# Fitting a nanobody to a Tepidibacter Se/S carrier-like protein

The surface this nanobody covers combines several strands, a proline-containing loop and the edge of a helix, with arginines and lysines alongside its nonpolar patches. It belongs to a putative Se/S carrier protein-like domain-containing protein from Tepidibacter.

Target sequence: MIRYYVLFASHNDGLCFEKVLKDNSLKYTIVPTPRILSKCCGISIMLKEEVLEKVKYLINNNKLKNEGLYRVNKETKEYERVC

Starting nanobody: QWQLVESGGGLVQAGGSLRLSCTASGFTVSSKGMGWYRQTAGNEREWVAWIYTDGGTYYADSVKGRFTISRDNAKNTVYLQMNSLKPEDTAVYYCAAADDDDLFDEEDYYWGQGTPVTVSS

Structure prediction before any mutation:
């Protein structure tokens, strides 16, 4: 099962990102930053496949600040940065 | 098998304090990331605070400096100390546990049943 996580350098960047997702009626979940992706405490945004292409578009079009969009396999915990 | 039981909710005046408790059975609280969420009618659950297995903590901006999450391994219990309460803190508070700190997905959390908190002006 695949999940996507967006990481942030600051809490404010996460809130700004969240607002854009809300304004576009995209489903997302605020979760703690996964330890396999970063040792920093903080929030991250979890996404499912159904919204991925729209979110990629919004990141590029709106120049949303972030520290990476990561694709994670929940079973193997293998991951890769995809933006 | 696995249960989380919240307690400590109730009615309190603005400026007051409450301490919520979340006692686990079927697993050890030190082995799991643990946290608190809250929910008001008609809205999705909102993250409030988290404690990682290594003891690191993080808070939503709306509660930072007022709320403290802590863990008592001997009592197998996680606490949320809520100080300087405001009417906007009124919600049902839910305890949550993740299997580990590696990944977080709400669909996989263990959830408590919730404890209502009402903050009156």
């Amino acid at each position: 099962m695949i999940r996507y996580y967006v990481l942030f350098a600051s809490h404010n960047d996460g809130l700004c990102f969240e607002k854009v997702l809300k304004d576009n009626s995209l489903k997302y979940t605020i979760v703690p930053t996964p330890r396999i992706l970063s040792k920093c405490c903080g929030i991250s945004i979890m996404l499912k496949e159904e919204v991925l292409e729209k979110v990629k578009y919004l990141i590029n079009n709106n120049k949303l600040k972030n520290e990476g969009l990561y694709r994670v396999n929940k079973e193997t915990k293998e991951y890769e940065r995809v933006c | 098998q696995w249960q989380l039981v919240e307690s400590g909710g109730g009615l309190v005046q603005a400026g007051g304090s409450l301490r919520l408790s979340c006692t686990a059975s079927g697993f050890t609280v030190s082995s799991k990331g643990m946290g608190w969420y809250r929910q008001t009618a008609g809205n999705e659950r909102e993250w409030v605070a988290w404690i990682y297995t290594d003891g690191g903590t993080y808070y939503a901006d709306s509660v930072k400096g007022r709320f403290t999450i802590s863990r008592d391994n001997a009592k197998n219990t996680v606490y949320l100390q809520m100080n300087s309460l405001k009417p906007e803190d009124t919600a049902v508070y839910y305890c949550a546990a993740a299997d580990d700190d590696d990944l977080f997905d709400e669909e996989d959390y263990y959830w408590g049943q919730g404890t209502p908190v009402t903050v009156s002006s």

Numbering runs sequentially along each chain, without an antibody scheme. The binder's CDR2 loop lies over target P32, R35 and C41 to I43, while its acidic CDR3 loop reaches target R3, Y5, P34, K74 and K77.

Every structure and outcome here is computed rather than measured. Each mutant is compared with its parent, the best design so far.

## W50M

Modeling suggests that the binder loses affinity with W50M. In the parent, this CDR2 tryptophan rests on target P32. The mutant cannot be placed reliably, so its contacts are unknown, but a flexible methionine is plausibly a poor substitute for a broad ring against proline. W50 stays.

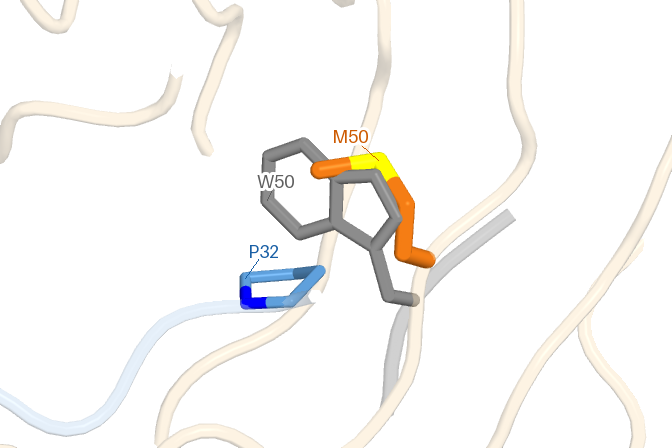
W50M beside target P32, with the old side chain gray, the new one orange and target residues blue. Each close-up shows one of several predicted models, with close polar atoms joined by dashes; the text counts only contacts that most of the models share.

## Y52Q

The predicted effect of Y52Q on binding is unfavorable. This CDR2 tyrosine touches target P32, R35 and C41 and hydrogen-bonds to the target backbone at T33. Glutamine can form hydrogen bonds but lacks the ring, which may explain the loss, although no dependable pose emerges. Y52 stays.

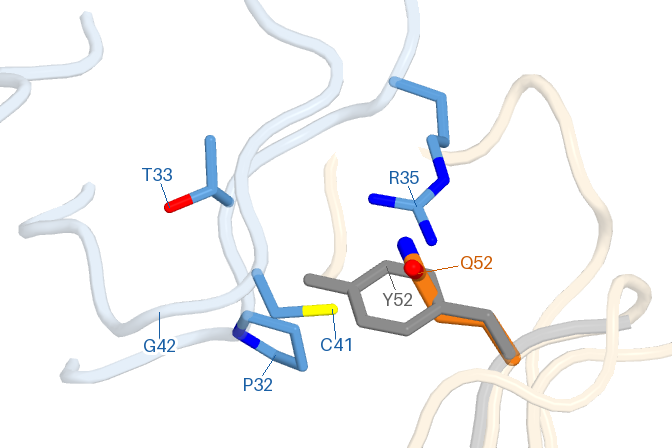
Y52Q laid onto the parent's pose, with target P32, T33, R35 and C41.

## Y52H, D54E and D102L

Bearing Y52H, D54E and D102L, the binder is predicted to bind far less strongly. In CDR2, the ring at 52 shrinks and the acid paired with target R35 lengthens. In CDR3, leucine removes the charge paired with target K77. With three changes and an uncertain pose, the blame cannot be divided, and none is kept.

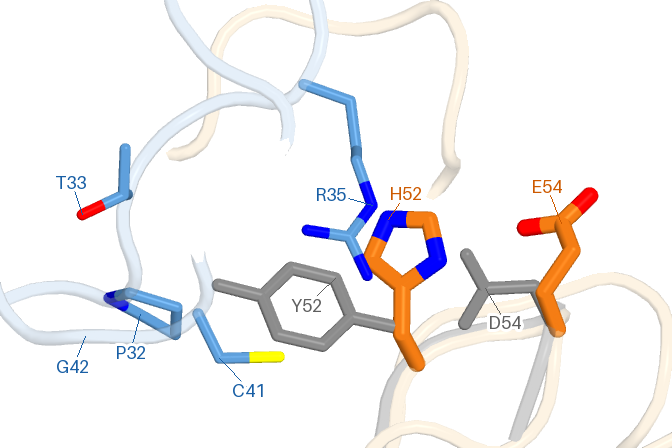
Y52H and D54E laid onto the parent's pose, with target P32, T33, R35 and C41.

## D102W

Evaluated computationally, D102W hurts binding. The parent's aspartate touches target I36 and forms a salt bridge with target K77. Tryptophan keeps only the I36 contact, and neighboring binder L103 loses its own contact with that residue. Added bulk may disturb the loop, compounding the lost charge. The parent stands.

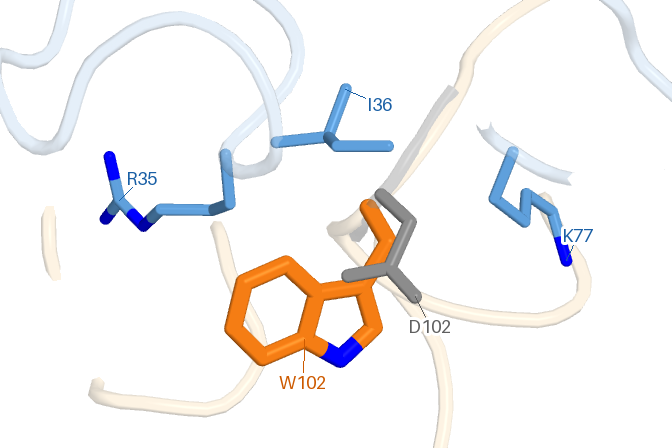
D102W with target R35, I36 and K77.

## Y58K

Checked in silico, Y58K looks like a downgrade. This CDR2 tyrosine hydrogen-bonds to target H11 and covers target C41, G42 and I43. The mutant's placement is unresolved, but a flexible, charged lysine probably covers that patch less well than a flat ring. Y58 stays.

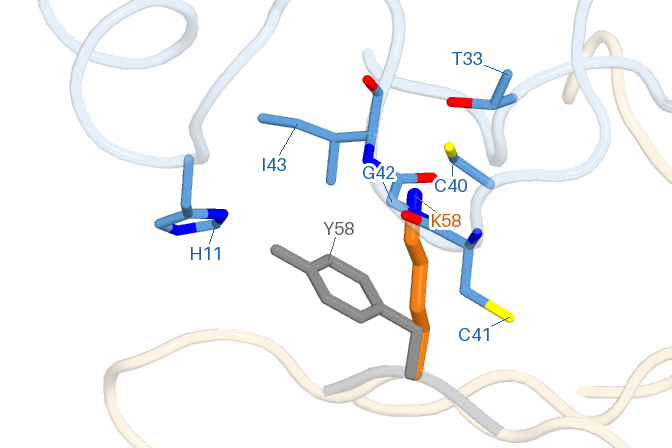
Y58K laid onto the parent's pose, with target H11, C41, G42 and I43.

## D102E and F104P

Once D102E and F104P are introduced into CDR3, predicted binding is about the same. Binder E102 trades the salt bridge with target K77 for backbone hydrogen bonds to target R35 and I36. Binder P104 keeps the backbone bond to target Y5 and contact with target P32 and P34, but gives up V31 and T33.

Elsewhere, binder Y37 gains a hydrogen bond to the backbone of target I30, while binder D101 stops resting against target R35. Gains and losses appear to cancel, and the parent remains.

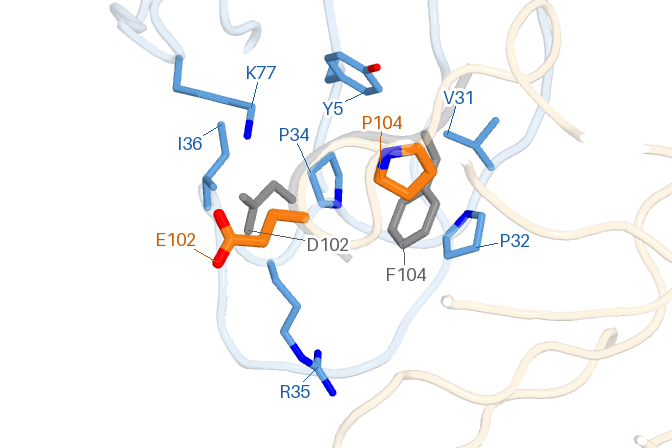
F104P and D102E with target Y5, P32, P34, R35, I36 and K77.

## D101Y and D105Q

Modeling suggests that D101Y with D105Q lowers affinity. In the parent's CDR3, D101 makes a backbone hydrogen bond with target R35, and D105 pairs with target R3 and K74. Removing two acids beside these basic residues is a plausible cost, though the mutant has no trustworthy pose to confirm it. Both aspartates stay.

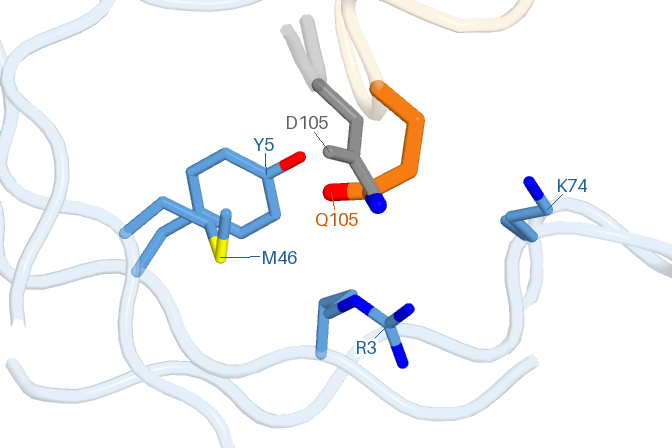
D105Q with target R3, Y5, M46 and K74.

## T53K and F104Y

The computed effect of T53K with F104Y is unfavorable. Binder T53, in CDR2, has no consistent target contact, whereas binder F104 lies along target V31 to P34. Either a positive charge near a basic surface or a hydroxyl in a largely nonpolar patch could be responsible, and the mutant's position is too uncertain to tell. Neither is kept.

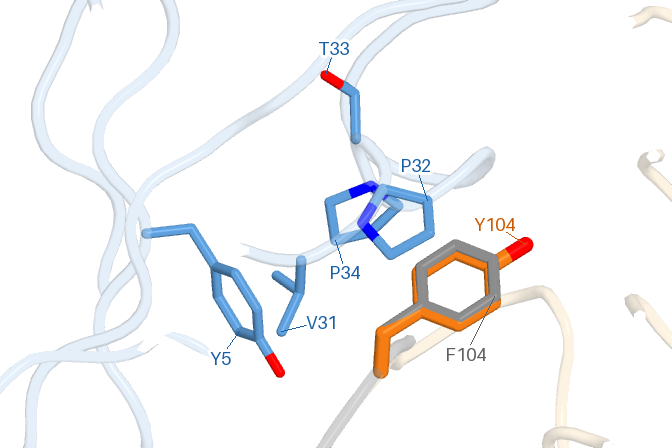
F104Y with target Y5 and V31 to P34.

## F104P and Y109F

Bearing F104P and Y109F, the binder is predicted to bind more strongly. Binder P104 again keeps its backbone bond to target Y5 and meets target P32 and P34. Further along CDR3, Y109 only grazes the target, but F109 settles against target V31, a suitable partner for a nonpolar ring.

In the binder's framework, Y37 bonds to the backbone of target I30, and E44 bonds to target Y28 while approaching the like charge of target E18. Binder D101 and D102 lose some packing. The earlier neutral pairing with F104P hints that Y109F matters, but neither is tested alone. Both enter the new parent.

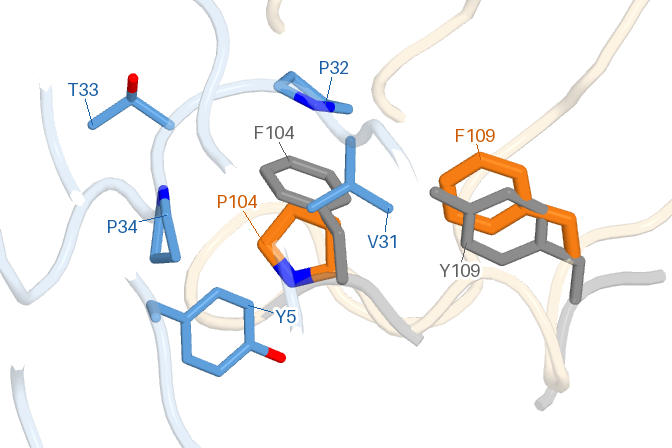
F104P and Y109F with target Y5 and V31 to P34.

## W50Y

Binding is modeled for W50Y, and the substitution hurts it. Tyrosine still lies against target P32, but binder D61 loses a backbone hydrogen bond to target H11. Together with the methionine result, this suggests that tryptophan's larger ring helps seat the binder. W50 stays.

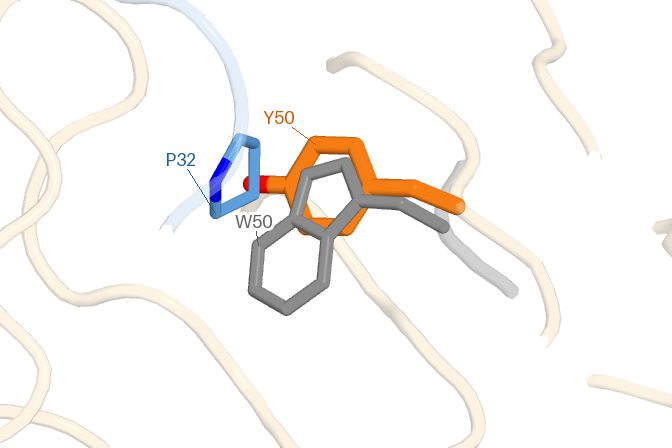
W50Y with target P32.

## Y58H and P104W

In silico, Y58H with P104W looks like a large downgrade. Binder H58 keeps contact with target G42 and bonds to the backbone of target C40, but leaves C41 and I43. Binder W104 retains target Y5 and P32 but loses P34. Binder D61 and D102 also lose backbone bonds to the target, suggesting a wider disturbance that either substitution could cause. Both are dropped.

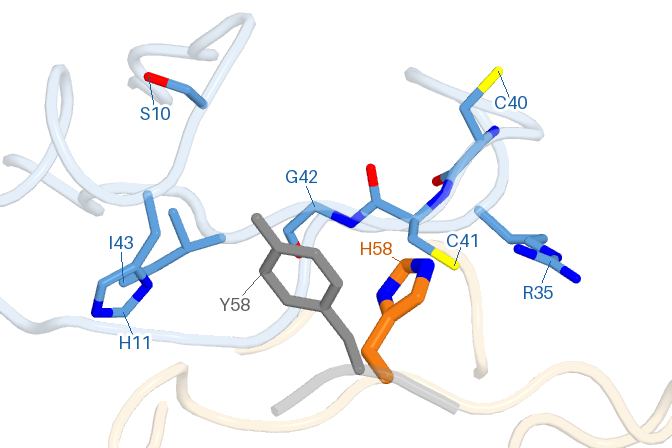
Y58H with target H11 and C40 to I43.

## Y58L

Once Y58L is introduced, the nanobody is expected to be a far weaker binder. Leucine touches target P32, C41 and G42 but misses I43. Over in CDR3, binder L103 and F109 lose target I36 and V31, respectively. As lysine also fares poorly here, the tyrosine may help orient the whole binder. It stays.

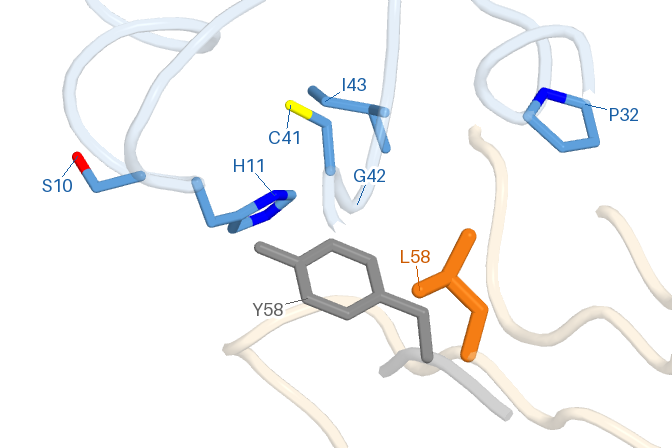
Y58L with target H11, P32, C41, G42 and I43.

## Y52M and P104L

Modeling suggests a large loss of affinity with Y52M and P104L. Binder M52 holds no stable contact, forfeiting tyrosine's packing and its bonds to the target backbone at T33 and G42. Binder L104 exchanges target P34 for V31. The loss at 52 echoes Y52Q, though its share is not isolated. The parent is unchanged.

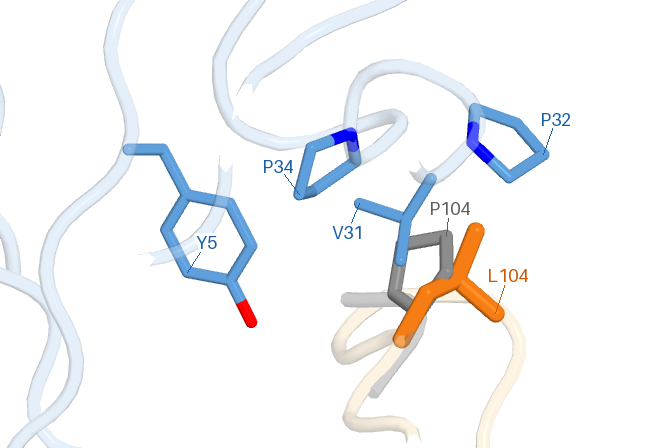
P104L with target Y5, V31, P32 and P34.

## D100E

The predicted effect of D100E is favorable. This CDR3 acid switches its salt bridge from target K77 to target R35, perhaps because the extra methylene extends its reach. Binder E44 also leaves target E18 and Y28 to pair with target K27, and binder W47 gains contact with target I30. The benefit may therefore be spread across the interface. D100E is carried forward.

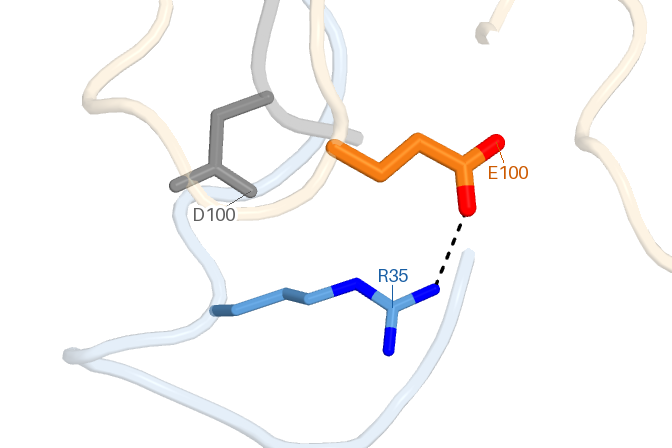
D100E with target R35, the old binder laid onto the new pose.

## T53S, D102E and E106P

Bearing T53S, D102E and E106P, the binder is predicted to bind more strongly. Binder S53 only brushes target R35. Binder D102 has no consistent contact in this parent, whereas E102 forms a salt bridge with target K77. In CDR3, P106 gives up glutamate's hydrogen bond to target T29 but nestles against target T29, V31 and M46, a mostly nonpolar patch suited to its ring.

Binder D105 loses contact with target M46, and binder E107 loses its bridge to target K48. No single substitution can be credited, and all three enter the parent.

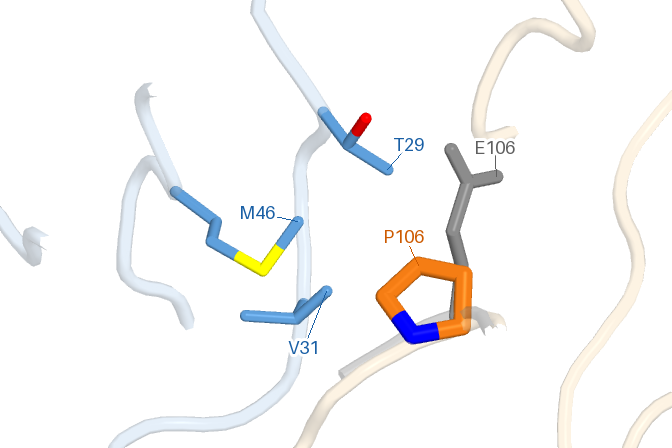
E106P with target T29, V31 and M46.

## D105Q

Evaluated alone, D105Q hurts predicted binding. The aspartate forms salt bridges with target R3 and K74. Glutamine still hydrogen-bonds to R3 and touches target M1 and K74, but a neutral amide cannot form those ion pairs. Charge therefore seems to matter here, and D105 stays.

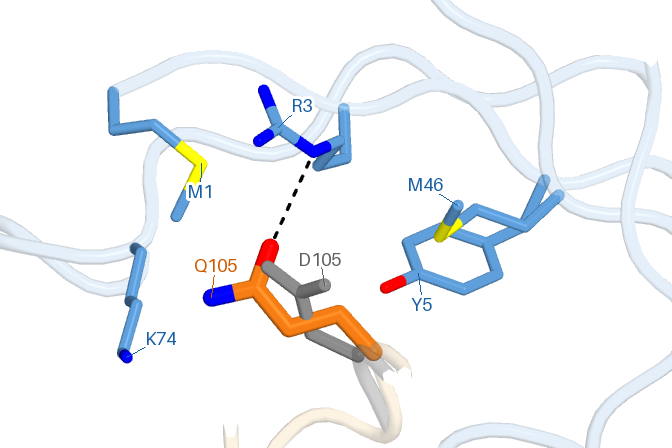
D105Q with target M1, R3, M46 and K74.

## The resulting design

The best design carries T53S, D100E, D102E, F104P, E106P and Y109F. It is predicted to bind far better than the start, with a confidently modeled interface.

Final sequence: QWQLVESGGGLVQAGGSLRLSCTASGFTVSSKGMGWYRQTAGNEREWVAWIYSDGGTYYADSVKGRFTISRDNAKNTVYLQMNSLKPEDTAVYYCAAADEDELPDPEDFYWGQGTPVTVSS

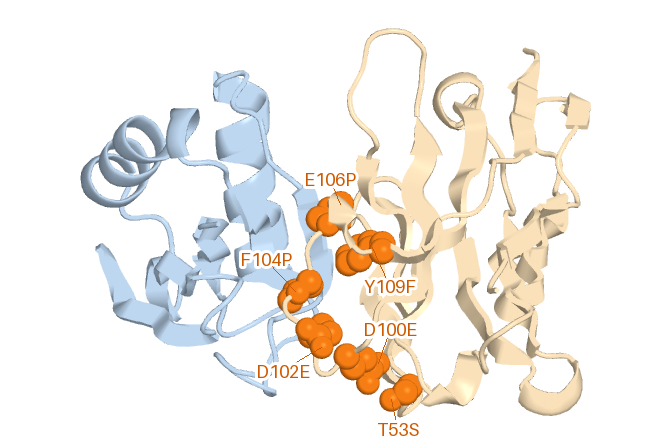
The final complex, with the target pale blue, the binder pale orange and side chains that differ from the start as orange spheres.

## What this target wants from a binder

The predictions favor large aromatic side chains in CDR2: W50 on target P32, Y52 packing there while bonding to the target backbone, and Y58 over target H11 and G42. Every mutant that replaces one of these fares worse, even when the replacement is another ring.

In CDR3, they favor acids facing the target's basic residues: binder E100 with R35, E102 with K77, and D105 with R3 and K74. Single substitutions support the choices at 100 and 105. Binder E107 and D108 add salt bridges and L103 adds nonpolar packing, though these positions are untested.

Around target V31 to P34, the favored combination is compact prolines at binder 104 and 106 with phenylalanine at 109, on evidence from combined substitutions only. The predictions argue against replacing the CDR2 aromatics, neutralizing binder D105 or putting a bulky nonpolar side chain at binder 102.